# A nanobody against the helical face of a putative DnaK suppressor protein

A surface that mixes charged and aliphatic side chains poses a double problem: a binder must cover the greasy patches while leaving nearby charges with either water or a partner. The helical site on this putative DnaK suppressor protein from Pseudomonadota is such a surface. Every structure and binding outcome described here is a computed prediction, not a measurement.

Target sequence: MDVTVFRKLILAEIAELEGLSKSSKSGRDPVTLDQQSVGRLSRMDAMQQQSMDLAREERRQQRLIILAAALQRIEADDYGYCLGCDEPIKPARLQIDPAVTTCVSCAV

Starting nanobody: DVQLVESGGGLVQPGGSLRLSCAASESTIEDFSMAWYRQGPGEQRELVAVILSQGITVYADSVKGRFTISRDNAKNMVYLLMSNLRPEDTAVYYCNRIGADPWGQGTQVTVSS

Computed backbone of the complex, before any changes:
Amino acid sequence: MDVTVFRKLILAEIAELEGLSKSSKSGRDPVTLDQQSVGRLSRMDAMQQQSMDLAREERRQQRLIILAAALQRIEADDYGYCLGCDEPIKPARLQIDPAVTTCVSCAV
Amino acid sequence: DVQLVESGGGLVQPGGSLRLSCAASESTIEDFSMAWYRQGPGEQRELVAVILSQGITVYADSVKGRFTISRDNAKNMVYLLMSNLRPEDTAVYYCNRIGADPWGQGTQVTVSS
């Protein structure tokens, strides 16, 4: 299997996710609360927004781990086989998600 | 917005070791994955090692167990420690941020008896 295209896709997604993590860093800072200048609803909105930003960052970090594992499989010449049945994963499926580890039959 | 300078190459005998360095002229490599690539005579540039911003490392199979990528974010440095060098490791080695286009001049590693 020619993995050149998939390596490029993986590296590009890693770069994009790390850029998003950098650009969204301030939204994950602890909420600063000034009791006199902030009403209860405004404080709740600020805390809810921080929680959403932390959750987005957690999902990005999990995706980065998955992408690194896919890149490792490429570099170990072990890429493109289903973990469930060890059959080749269709290239079209890998083009949609180069980090997928199962064929459609083994995916649940 | 980051300029990278590779150094530490040289002529070494098979079985020898070298440590390559990659210096960033501007700060903030800590937020990004960094990689070493190499290009042999008449060949295409190939990935050698990656270190993600979170610290996970990935190696080409041809160098796994012999090469170690590391970073020092406080110094804005990336390193490649190469051990048990072989003639096929002869190449110009490049450091770059994942996905970046401009390449530095690289540093030549020559493994020959």

Numbering is sequential along each chain and follows no antibody scheme. Mutations are always in the binder, and each variant is made from the incumbent, the best design so far.

Initially, binder S33 and S53 hydrogen-bond to target E18, while binder D31 and F32 rest against target K22. The CDR2 residues L52, I56 and V58 cover a strip formed by target L64, I65, A68, L71 and Q72. In CDR3, I98 meets target L11.

## CDR1 and the aliphatic contacts

Introduced into the starting design, F32V produces no net change in predicted binding. Valine gives up the ring's contact with target K22 and only grazes target E18, while binder I98 gains target I14. The aromatic ring appears dispensable, but the starting design remains the incumbent.

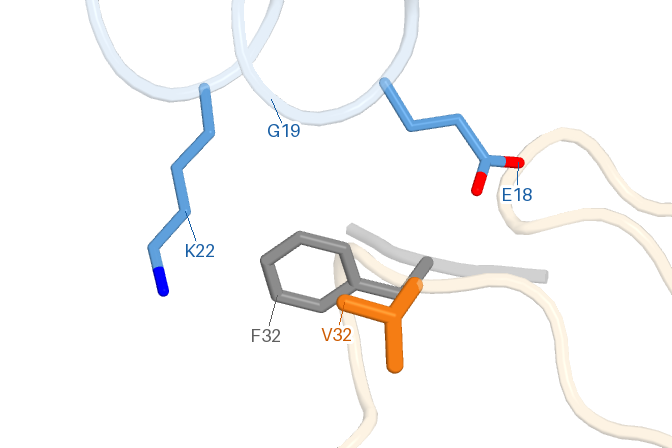
F32V near target E18 and K22, with the old side chain gray, the new one orange and target residues blue. Only one of the repeated predictions is pictured each time, with dashes for its possible hydrogen bonds; the discussion ignores those that don't recur across predictions.

For F32P, the prediction is much worse binding. The contact with target K22 gives way to a complex that cannot be placed reliably. Since valine is tolerated, the likely cause is proline's constrained backbone and missing amide hydrogen, next to the hydrogen-bonding binder S33.

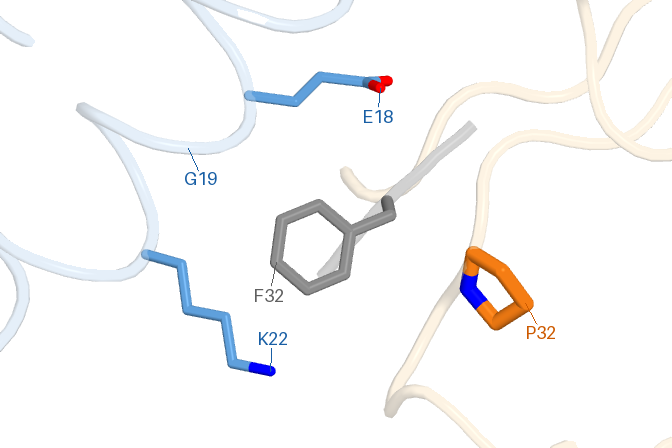
F32P beside target E18, G19 and K22.

What V58K produces in the model is far weaker binding. Valine sits against target A68, L71 and Q72, whereas lysine yields no dependable pose. A long, charged side chain is probably costly to bury on this largely nonpolar patch.

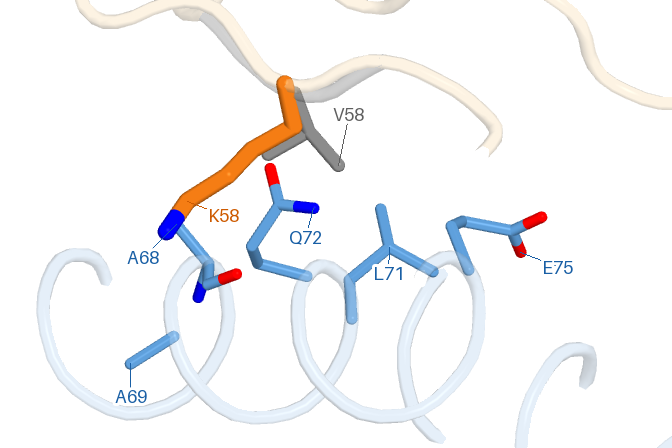
V58K, overlaid on the earlier design's pose, near target A68, L71 and Q72.

Judged against the incumbent, I98V confers improved predicted binding. Both residues contact target L11, so the contacts do not explain the gain, though a shorter branched side chain may fit more easily. I98V is carried forward.

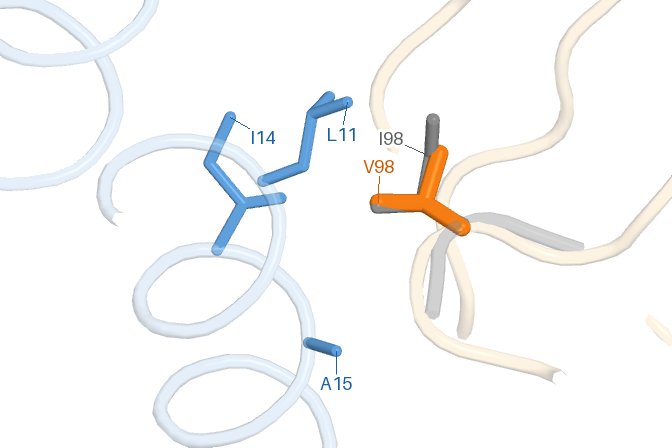
I98V beside target L11, I14 and A15.

Carrying D31H+F32Y+V58I, the modelled complex appears less stable than the incumbent. Histidine touches target K22 and K25 but lacks the salt bridge that D31 makes to K25 in the incumbent. Tyrosine adds a hydrogen bond to target K22, and isoleucine extends to target E75. Elsewhere, binder I56 gains target A68, while binder L52 and D61 lose target L64 and A76, respectively. The lost charge pair may matter, but no mutation is isolated.

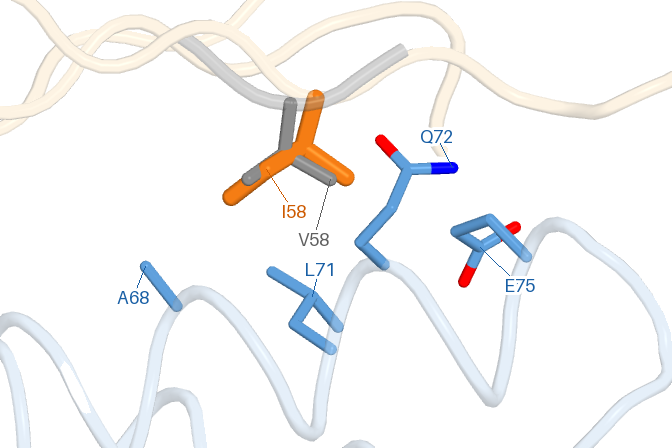
V58I among target A68, L71, Q72 and E75.

## CDR2 and the surroundings of target E18

Introduced into the incumbent, S53I produces a loss in predicted binding. Serine hydrogen-bonds to target E18 through both backbone and side chain, whereas isoleucine merely brushes target E18 and Q61. Binder V98 gains target I14, but binder D61 loses its backbone hydrogen bond to target E75 and its contact with target A76. Removing the hydroxyl plausibly leaves the glutamate poorly satisfied.

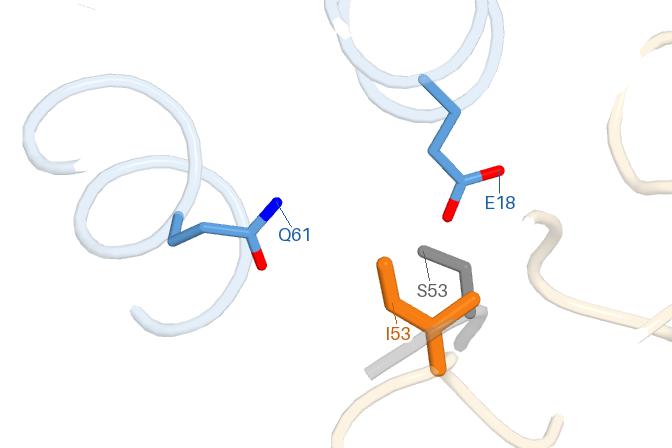
S53I beside target E18 and Q61.

The forecast for F32Y+V58I+V98I is worse binding. Tyrosine again hydrogen-bonds to target K22, and both isoleucines keep their predecessors' partners. Packing is lost between binder L52 and target L64, binder S53 and target E18, and binder D61 and target A76. Undoing the favorable I98V probably contributes, although the other mutations may share the cost.

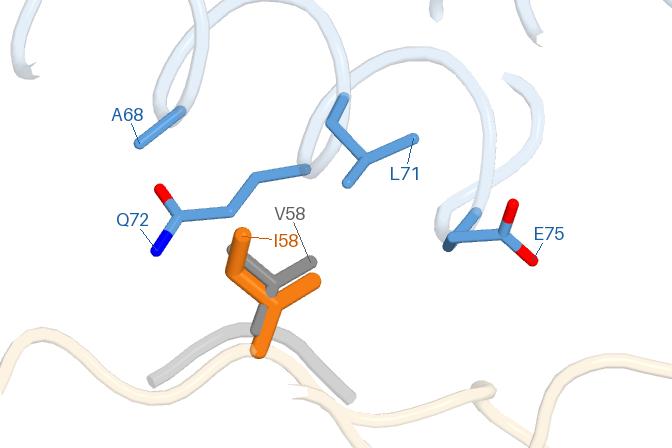
V58I against target A68, L71, Q72 and E75.

D31E+S53H+I56V is expected to give weaker binding. Glutamate keeps the salt bridge to target K25 but leaves target K22. Histidine trades the bonds to target E18 for one to target Q61, and valine slips off target I65, scarcely reaching target A68. Binder L47 and D61 also lose target E75. The broken bonds to E18 echo S53I, without proving them the cause.

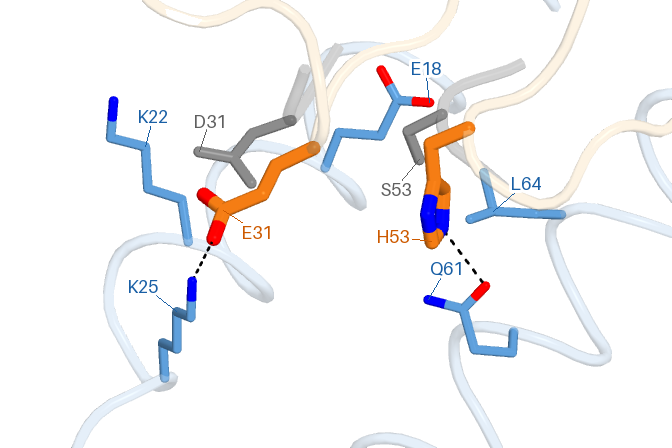
D31E and S53H near target E18, K22, K25, Q61 and L64.

Judged against the incumbent, I56P confers sharply diminished binding in the model. Proline still contacts target I65, yet the backbone hydrogen bonds from binder S53 to target E18 and from binder D61 to target E75 both disappear. This suggests that proline distorts or repositions CDR2 even while preserving the local contact.

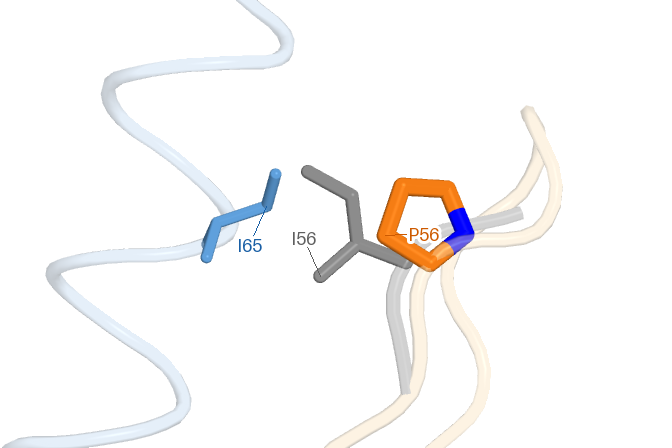
I56P beside target I65, with the old binder overlaid on the new pose.

Carrying S53Y, the predicted complex appears far less stable than the incumbent. Tyrosine lies against target E18 and L64 and hydrogen-bonds to target E57 and Q61, but the bonds to E18 are gone. Binder L52 also loses target L64 and A68. New polar contacts apparently cannot make up for a bulky ring that displaces serine's bonds and disturbs its neighbor.

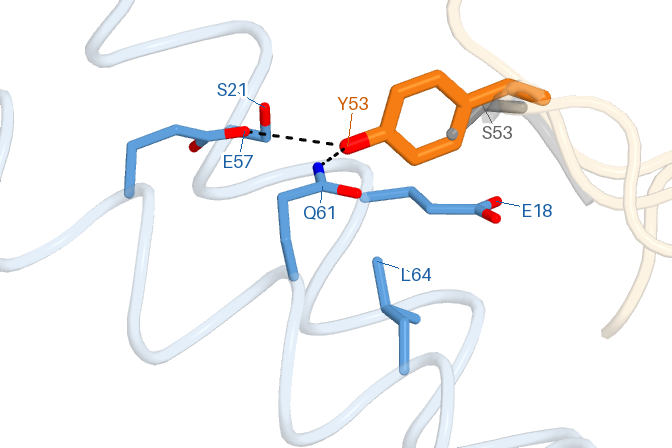
S53Y among target E18, E57, Q61 and L64.

## Contacts across the three loops

Introduced together, T28S+Q54N+V98T produce a gain in predicted binding. Binder position 28 has no persistent target contact before or after, and position 54 still only skims target Q61, L64 and I65. Threonine, similar in shape to valine but more polar, keeps target L11. Binder L52 shifts from target A68 to I14, binder I56 gains target A68, and binder L47 releases target L71 and E75. The interface seems to resettle, with no single mutation clearly responsible. All three enter the incumbent.

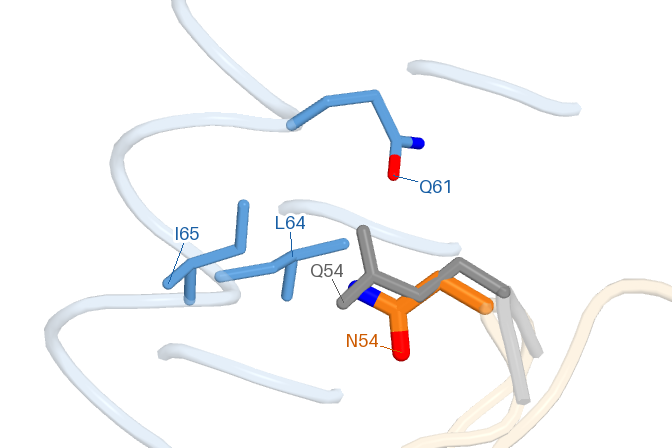
Q54N near target Q61, L64 and I65.

For D31Y+L52H+N54Q, the likely result is much worse binding. No reliable pose emerges. Tyrosine removes the charge that pairs with target K25, and histidine puts a polar ring where leucine covers target I14 and L64. Either seems a likelier culprit than the return to glutamine, which earlier incumbents tolerate.

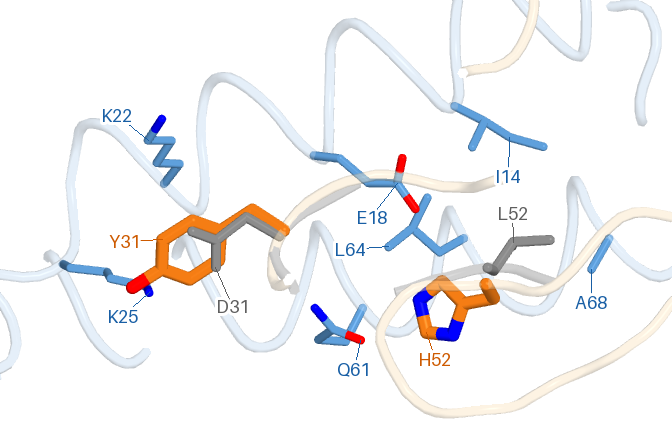
L52H and D31Y, overlaid on the earlier design's pose, near target I14, K22, K25 and L64.

F32W+S33N+V58Q yields far weaker modelled binding. The binder has no well-defined placement, so its new contacts are unknown. The mutations enlarge the ring at target K22, replace a serine bonded to target E18, and bring an amide to target L71 and Q72. Each could plausibly disrupt the fit.

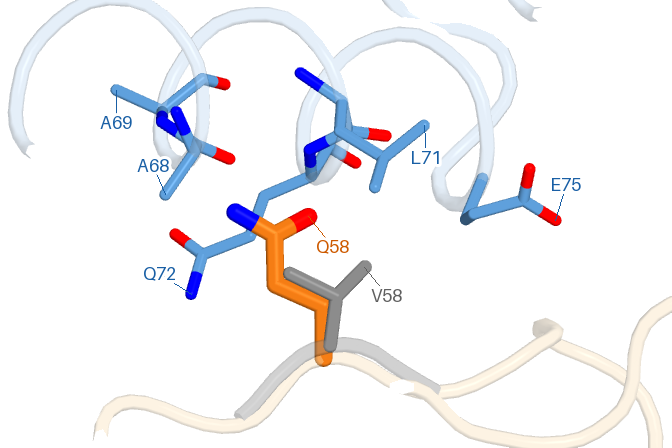
V58Q, overlaid on the earlier design's pose, near target A68, L71 and Q72.

Judged against the incumbent, F32Y+N54S+V58I confers greatly diminished predicted binding. Again the pose is unresolved. The old contacts, with target K22 at position 32, marginal ones at 54, and target L71 and Q72 at 58, do not explain so large a loss from conservative changes. F32Y and V58I do, however, occur together in two earlier losing variants.

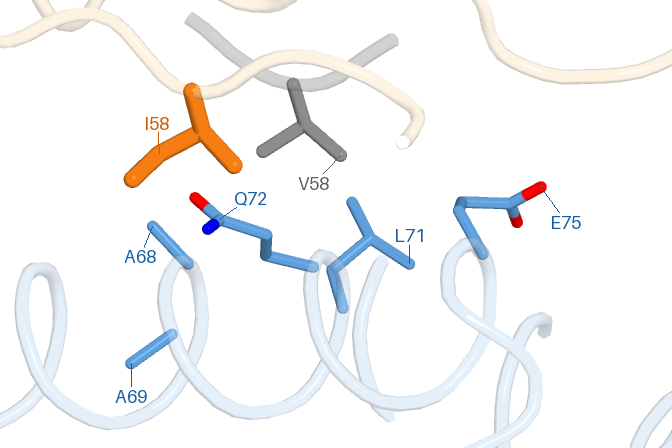
V58I near target A68, L71, Q72 and E75.

Carrying D31E+I56Q+V58I, the computed complex appears much less stable. Glutamate preserves the contact with target K22 and the salt bridge to target K25, but binder E30 loses its own bridge to that lysine. Glutamine hardly engages target I65 and A68, which I56 covers, while I58 adds target A68 and E75. Lost hydrophobic packing at position 56 is a reasonable, unisolated explanation.

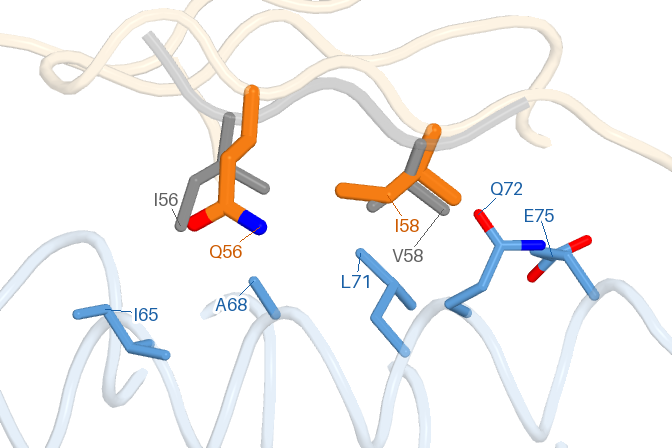
V58I and I56Q along target I65, A68, L71 and Q72.

Introduced into the incumbent, L52A+S53T+Y59H produces a large loss in predicted binding. No credible pose remains. Alanine is probably too short to cover target I14 and L64, and threonine's methyl group may crowd the bonds to target E18. Binder Y59 makes only a glancing contact with target E75, so its role is unclear.

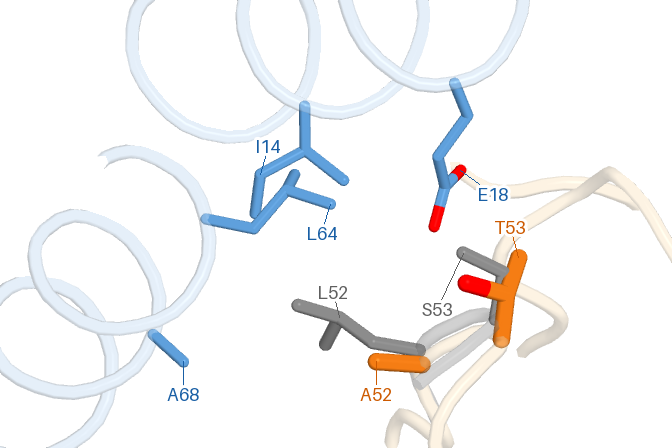
S53T and L52A, overlaid on the earlier design's pose, near target I14, E18 and L64.

## The assembled interface

The best design differs from the start by T28S+Q54N+I98T. It is predicted to bind far better, with moderate confidence in the modelled interface.

Final nanobody: DVQLVESGGGLVQPGGSLRLSCAASESSIEDFSMAWYRQGPGEQRELVAVILSNGITVYADSVKGRFTISRDNAKNMVYLLMSNLRPEDTAVYYCNRTGADPWGQGTQVTVSS

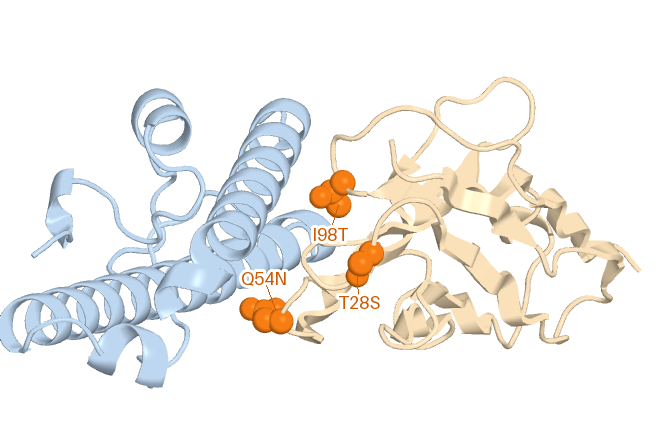
The final complex, with the target pale blue, the binder pale orange and side chains that differ from the start as orange spheres.

## What this target asks of a binder

The predictions favor small hydrogen-bond donors facing target E18, supplied by binder S33 and S53. The evidence is strongest at position 53, where isoleucine and tyrosine each lose on their own. The best design also pairs acidic binder E30 and D31 with target K25, and rests F32 against target K22, although valine serves about as well there in the starting design.

Along the nonpolar strip, the models favor aliphatic side chains: binder L52 on target I14 and L64, I56 on target I65 and A68, and V58 on target L71 and Q72. Opposite target L11, binder position 98 suits a short branched residue, with valine preferred to isoleucine and threonine present in the best combination.

The predictions disfavor proline at binder positions 32 and 56, bulk at 53 and lysine at 58. Polar replacements at 52 and 56, and V58I, appear only in losing combinations and warrant caution. Added contacts offer no assurance of better predicted binding, particularly when the hydrogen bonds to target E18 are lost.